The target is a DUF3088 domain-containing protein from an unclassified Brevundimonas.

Target sequence: MTDRLFLLNPGWTDEQGGPWYCPAGAVLEGVLAFYPDLKTQLDITRLDHPRPRLPVVELVGEAHQSCPILVLDETFDWPEARTSETTGKRFLQDQAIIPYLAARYGIGLPHP

Starting minibinder: RSSAEAWLEYLMERIEAALRAGDRREAEKLARTFLAFLDEVYRYREISGRIYRRFYERVMRAMQ

The predicted pose of the binder on its target:
């Protein structure tokens, strides 16, 4: 059982232009660069931008596809995690991921 | 049109199809998923406030 992190590959285009990257995703990529042990502690999957993001949908349902998303293995108690209304799996998104990683894996926190 | 807008349109079409079939229970289930997705993509800046309001009003009208 492993915490599962989903990130978006950069470089997509759309009607607003591009190429784009996800700002919140870039933060998580930076954290992985600062704390490389996370790469062996987490199951990391990088997805292309278009929906459906099927691996995420299968875990937490169609309503929760925004990345970065961390789907928890639920072996570390984290009451603040959200619960999928369709699958019951626990997950965190965006900025909420960092405090969890700090508590479980001992990484540093962003300076206030 | 963004990936988020395309998915909103897809979900809206599924709601409308359920209503045409008289399956109000399925339509209500899909509407809850739609609203959760709408709130999430707005929270994470994938759609504008104008687009958020347009889809919100559309689903509310369909379900009335």
């Amino acid at each position: 059982m492993t915490d599962r992190l989903f990130l978006l590959n950069p470089g997509w285009t759309d009607e607003q232009g591009g190429p784009w990257y996800c700002p919140a995703g870039a933060v998580l990529e930076g954290v992985l660069a600062f704390y490389p042990d996370l790469k062996t502690q987490l199951d990391i999957t990088r997805l292309d931008h278009p929906r459906p993001r099927l691996p995420v949908v299968e875990l937490v349902g169609e309503a929760h596809q925004s990345c970065p998303i961390l789907v928890l293995d639920e072996t570390f108690d984290w009451p603040e995690a959200r619960t999928s209304e369709t699958t019951g799996k626990r997950f965190l998104q965006d900025q909420a991921i960092i405090p969890y990683l700090a508590a479980r894996y001992g990484i540093g926190l962003p300076h206030p | 049109r963004s990936s988020a807008e395309a998915w909103l349109e897809y979900l809206m079409e599924r709601i409308e199809a359920a209503l045409r079939a008289g399956d109000r229970r399925e339509a209500e289930k899909l509407a809850r998923t739609f609203l959760a997705f709408l709130d999430e993509v707005y929270r994470y800046r994938e759609i504008s406030g104008r687009i958020y309001r347009r889809f919100y009003e559309r689903v509310m009208r369909a379900m009335q």

All structures and binding outcomes here are computed predictions, not laboratory measurements.

The first trial is R1E. The binder's R1 sits in a loop at the start of the chain, where its backbone hydrogen-bonds to the target's E15. The variant scores about level with the starting design, which stays in place. E1 only grazes E15, and the indifference to a charge reversal suggests that this side chain contributes little.

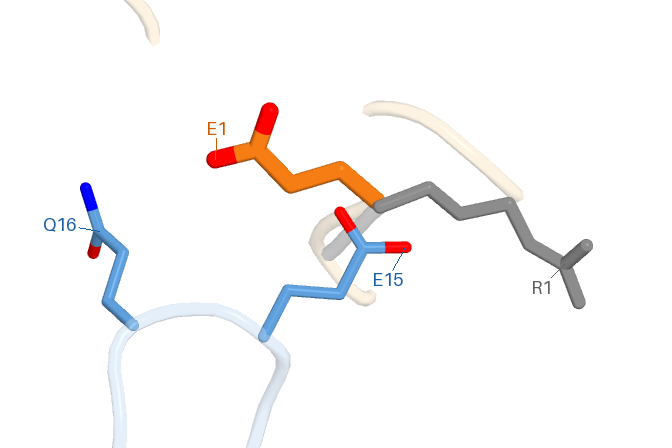
R1E beside the target's E15 and Q16, with the old side chain in gray, the new one in orange and target residues in blue. The close-ups each come from a single predicted structure, whose polar contacts are dashed; the text counts only contacts that most of the models share.

Next comes F37L/E46K. F37, in the binder's second helix, rests against the target's R51 and A63, while the binder's loop residue E46 forms a salt bridge with R51 and a hydrogen bond with the target's S66. The pair scores far below the starting design and is dropped. No reliable bound position is predicted. A smaller side chain may weaken the packing, and lysine may repel R51, but the trial cannot separate these effects.

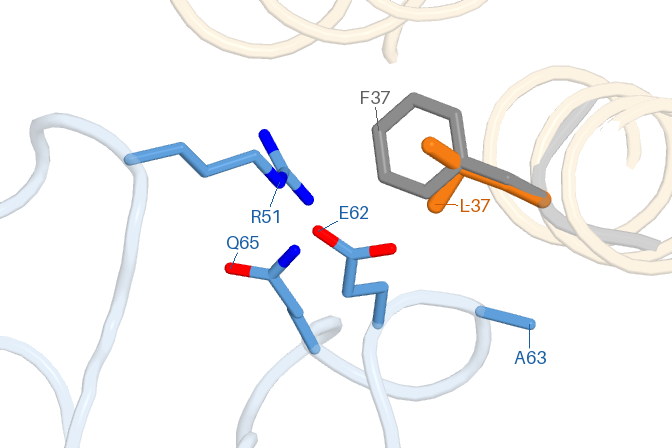
F37L, overlaid on the earlier design's pose, with the target's R51, E62, A63 and Q65.

Y44D replaces a tyrosine in the second helix that lies against the target's S66, Q93 and D94. The variant is expected to be a stronger binder and becomes the best design so far. D44 makes a salt bridge with the target's R51 and a hydrogen bond with S66. The binder's E40 also gains a salt bridge to R51, and its S3 settles against the target's P50 and R51, although some other contacts are lost. Surrounding the positive arginine with carboxylates probably outweighs what the tyrosine ring offered.

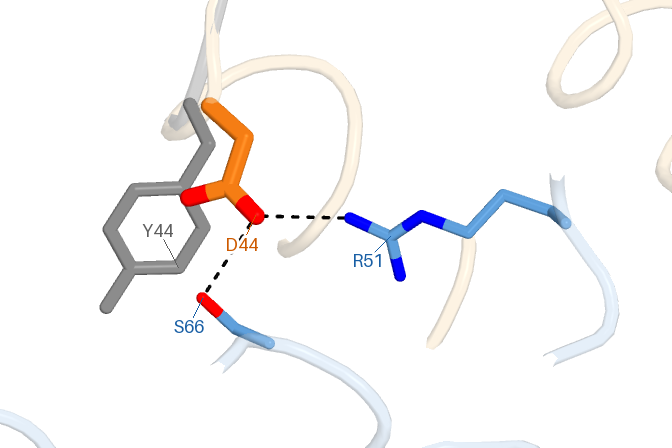
Y44D with the target's R51 and S66, the old binder overlaid on the new pose.

E13S/A36T changes both helices. E13, in the first, has no lasting contact with the target, and A36, in the second, just brushes the target's A63. This variant scores above the best design so far, so both mutations join Y44D. S13 still makes no steady contact, but T36 now sits against A63, as do the binder's T33 and F37, and its W7 meets the target's E62. A closer fit around A63 is a plausible reason, though neither mutation is tested alone.

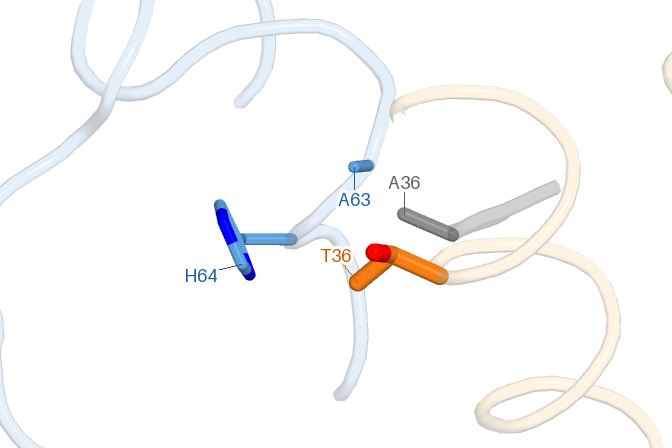
A36T next to the target's A63 and H64.

E40T alters a glutamate in the second helix. On the target, it pairs with R51, lies along H64, Q65 and S66, and hydrogen-bonds to the backbone of the latter two. The mutation is predicted to destabilize the complex severely and is not kept. The binder can no longer be placed with confidence. Threonine is short and neutral, so it probably can neither reach that backbone nor balance the arginine's charge.

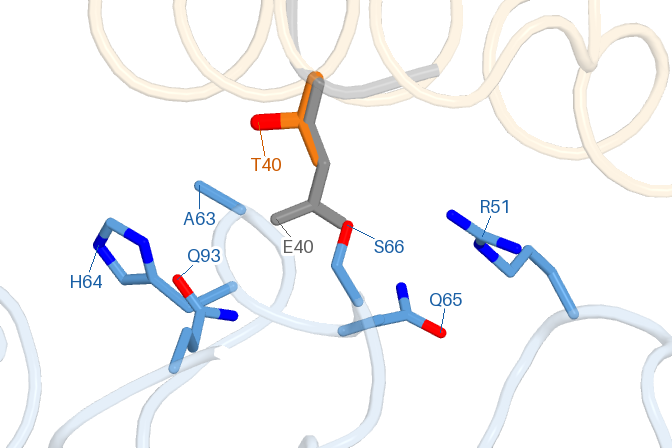
E40T among the target's R51, H64, Q65, S66 and Q93.

E46Q returns to the binder's loop, where E46 now touches the target's H49 and forms salt bridges with its R51 and R53. The variant is expected to be a much weaker binder and is set aside. Its position on the target is uncertain. Because glutamine keeps nearly the same size and shape as glutamate, the negative charge is probably what matters here.

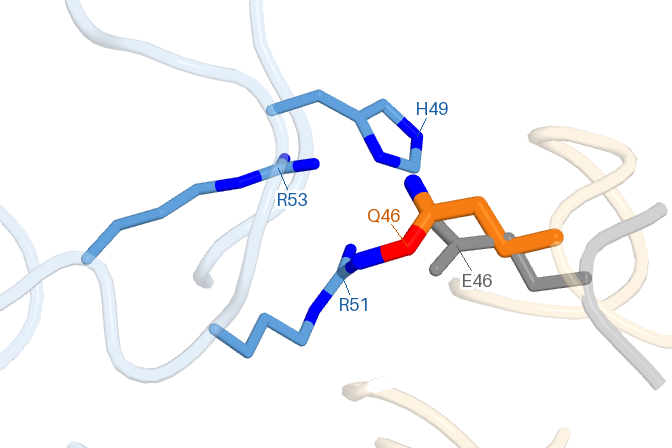
E46Q with the target's H49, R51 and R53.

L11V/E46G combines a change in the first helix, where L11 lightly touches the target's E62, with removal of the side chain that pairs with the target's R51 and R53. It scores far below the best design so far and is discarded. No dependable binding arrangement emerges. Losing the charge at position 46 could be enough, as E46Q suggests, which leaves the effect of valine unknown.

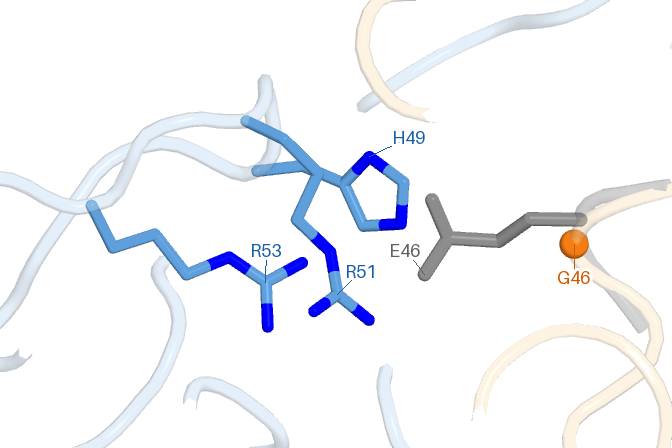
E46G, superimposed on the earlier design's pose, near the target's H49, R51 and R53.

In F37H/E46G, the same loop mutation accompanies a change to the binder's F37, whose ring lies against the target's R51, A63 and Q65. The combination is predicted to destabilize the complex greatly and goes no further. The prediction is too uncertain to assign contacts. The more polar histidine may fill this space poorly, but with E46 also gone, it cannot be singled out.

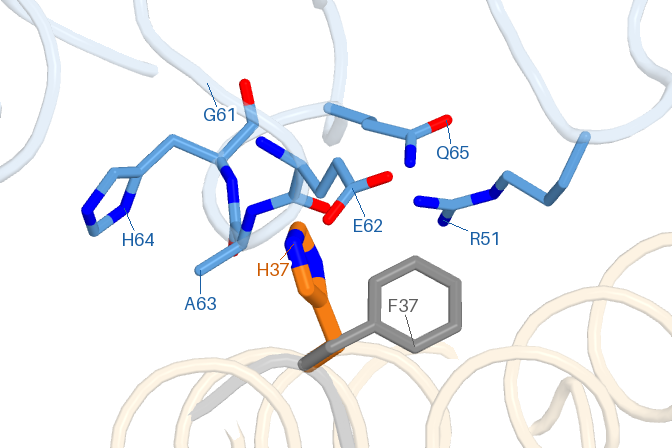
F37H, placed on the earlier design's pose, with the target's R51 and the stretch from G61 to Q65.

R14L/V41R removes one arginine and adds another. R14, in the first helix, forms a salt bridge with the target's E62, and V41, in the second, skims the target's R51. The result is expected to be a far weaker binder and is not carried forward. It has no convincing placement on the target. Leucine cannot keep the salt bridge, and R41 would put positive charge near R51, so either mutation could contribute.

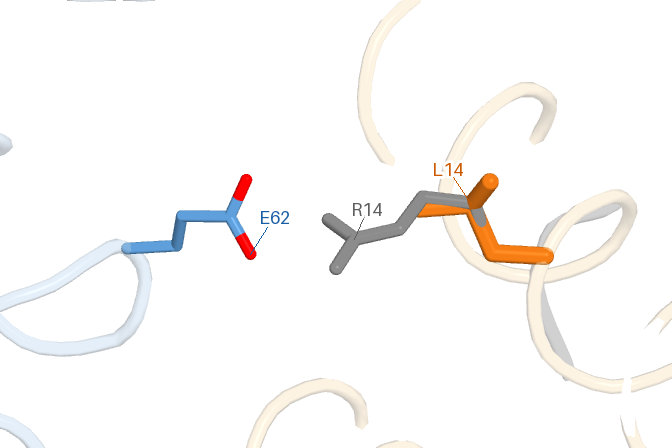
R14L, overlaid on the earlier design's pose, beside the target's E62.

W7Y swaps one aromatic residue for another in the first helix, where the tryptophan leans on the target's P52 and E62. The mutation is predicted to stabilize the complex, making this the best design so far. Y7 keeps both contacts and adds a hydrogen bond to E62, while the binder's E40 gains one to the target's Q93. Tyrosine likely suits this spot because it offers a ring to the proline and a hydroxyl to the glutamate.

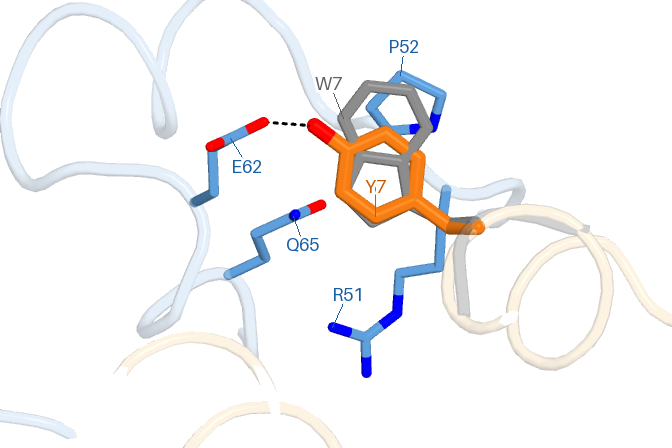
W7Y with the target's R51, P52, E62 and Q65.

L11Y puts a tyrosine one turn further along that helix, replacing a leucine in marginal contact with the target's E62. The variant scores far below the best design so far, and leucine stays. Y11 presses against E62 and hydrogen-bonds to it, while the binder's T33 loses its contact with that residue. Crowding is possible, but the contacts do not explain so large a drop.

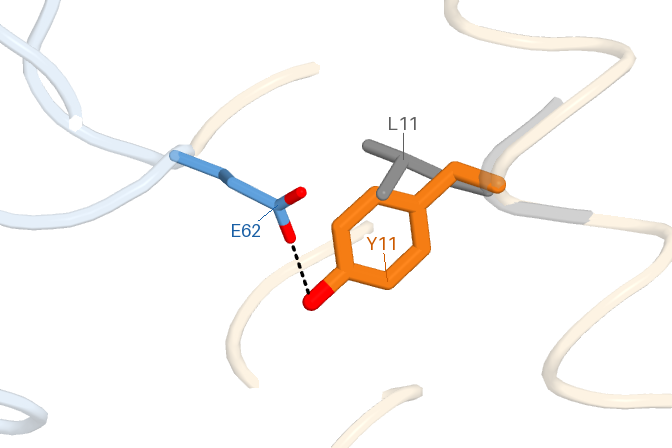
L11Y next to the target's E62.

E40H revisits the binder's glutamate that links the target's R51, its loop from H64 to S66, and now Q93. This variant is expected to be a much weaker binder, so E40 is retained. In place of that network, H40 makes only a hydrogen bond to the backbone of the target's A63, and the binder's E46 loses its salt bridge to the target's R53. Together with E40T, this suggests that the site needs glutamate's combination of reach and charge.

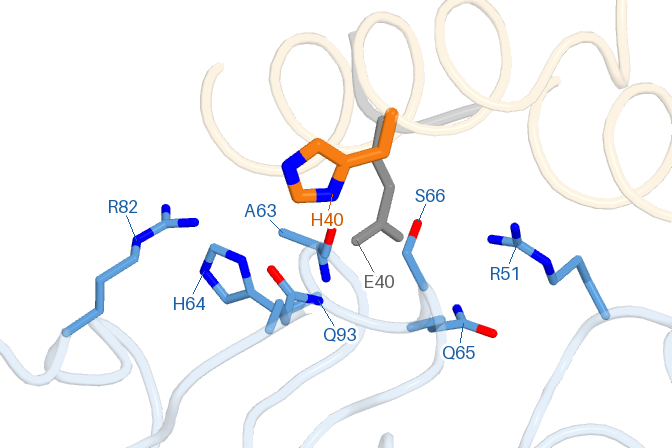
E40H among the target's R51, A63, H64, Q65, S66, R82 and Q93.

R14M exchanges the binder's arginine that pairs with the target's E62 for a long, neutral side chain. It scores below the best design so far and is dropped. M14 finds no steady partner, and the binder's T33 also loses touch with E62. Length alone apparently cannot stand in for the positive charge.

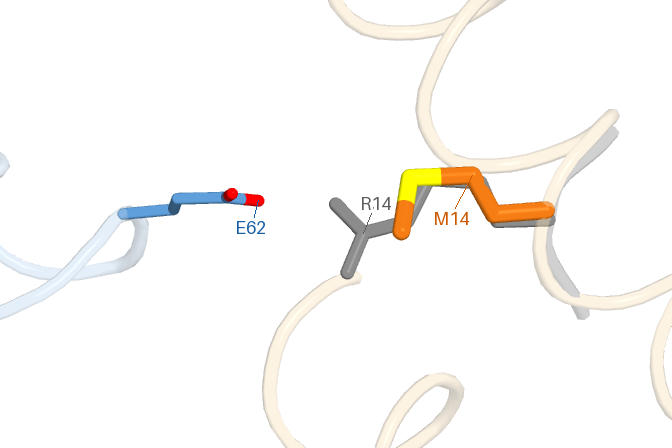
R14M beside the target's E62.

R1H/Y7R changes the binder's first residue, now only faintly in contact with the target's E15, and the tyrosine that rests on the target's P52 and hydrogen-bonds to its E62. The pair is predicted to destabilize the complex sharply and is not kept. H1 remains marginal. R7 stays on P52 and forms a salt bridge with E62, which the binder's L11 now also meets. However, the binder's R14 loses its own bridge to E62, and its T33 and F37 each lose some packing. The two arginines may compete for one glutamate. Given the neutral outcome of R1E, Y7R is the likelier cause, though it is not isolated.

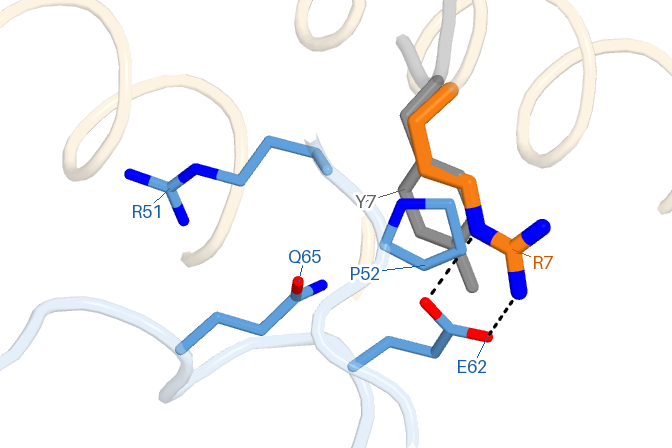
Y7R with the target's R51, P52, E62 and Q65.

S3Q/L11Y makes two changes in the first helix. S3 nestles against the target's P50 and R51 and hydrogen-bonds to the R51 backbone, while L11 grazes the target's E62. The variant scores far below the best design so far and is set aside. Q3 preserves the serine's contacts and Y11 lies against E62, but the binder's Y7 and T33 stop packing there, and its F37 leaves the target's Q65. Since L11Y causes a large drop by itself, this says little about glutamine.

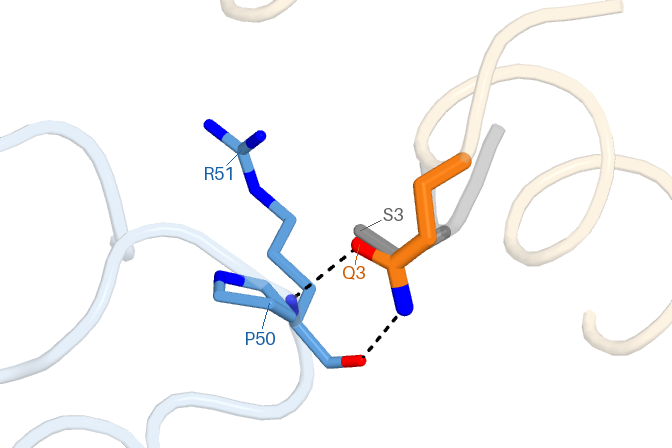
S3Q against the target's P50 and R51.

A4D places an acid in the first helix, where alanine only just reaches the target's R51. The variant is expected to be a far weaker binder, and alanine stays. D4 does form a salt bridge with R51, and the binder's V41 and E46 gain contacts with the target's R51 and H49, respectively. But the binder's S3 loses both its packing and its hydrogen bond to the target's backbone. The new bridge may come at the cost of a more valuable fit around S3.

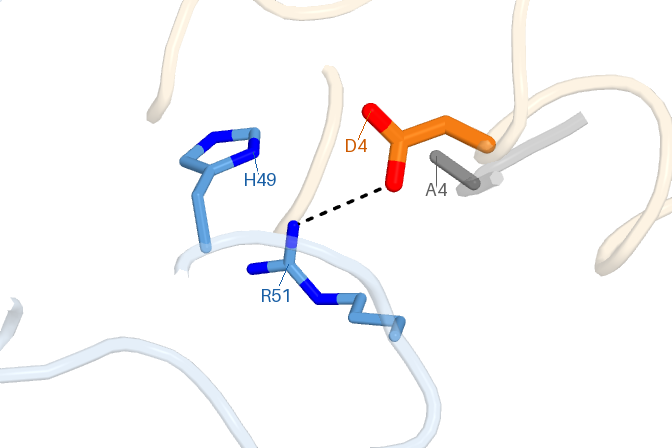
A4D near the target's H49 and R51.

The best design overall carries W7Y/E13S/A36T/Y44D. It scores far above the starting design, and its interface is predicted with confidence.

Final sequence: RSSAEAYLEYLMSRIEAALRAGDRREAEKLARTFLTFLDEVYRDREISGRIYRRFYERVMRAMQ

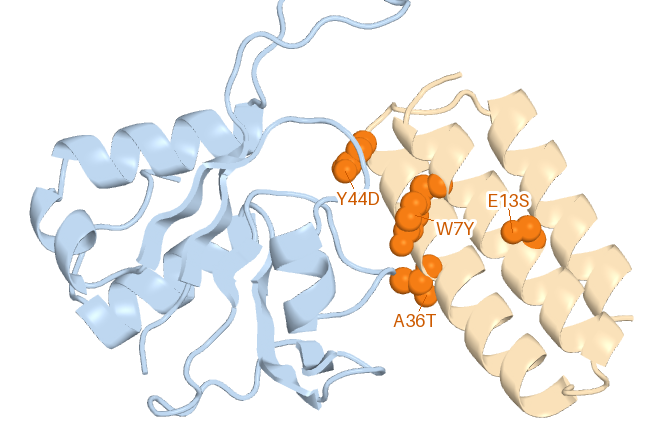
The whole final complex, with the target in pale blue, the binder in pale orange and side chains that differ from the start as orange spheres.

Against this target, the predictions favor a cluster of acids at binder positions 40, 44 and 46, all pairing with the target's R51. Glutamate at 40 also reaches the backbone of the target's Q65 and S66, aspartate at 44 hydrogen-bonds to S66, and glutamate at 46 engages the target's R53. Around the target's P52 and E62, they favor tyrosine at 7, with arginine at 14 supplying the positive charge. Serine at 3, threonines at 33 and 36, and phenylalanine at 37 complete the modelled packing, although none is tested alone.

The predictions argue against removing the charge at 14, 40 or 46, against tyrosine at 11 or aspartate at 4, and, less certainly, against arginine at 7. Those last three each add a hydrogen bond or salt bridge while existing contacts disappear, so a new interaction is best judged by what happens to the interface around it.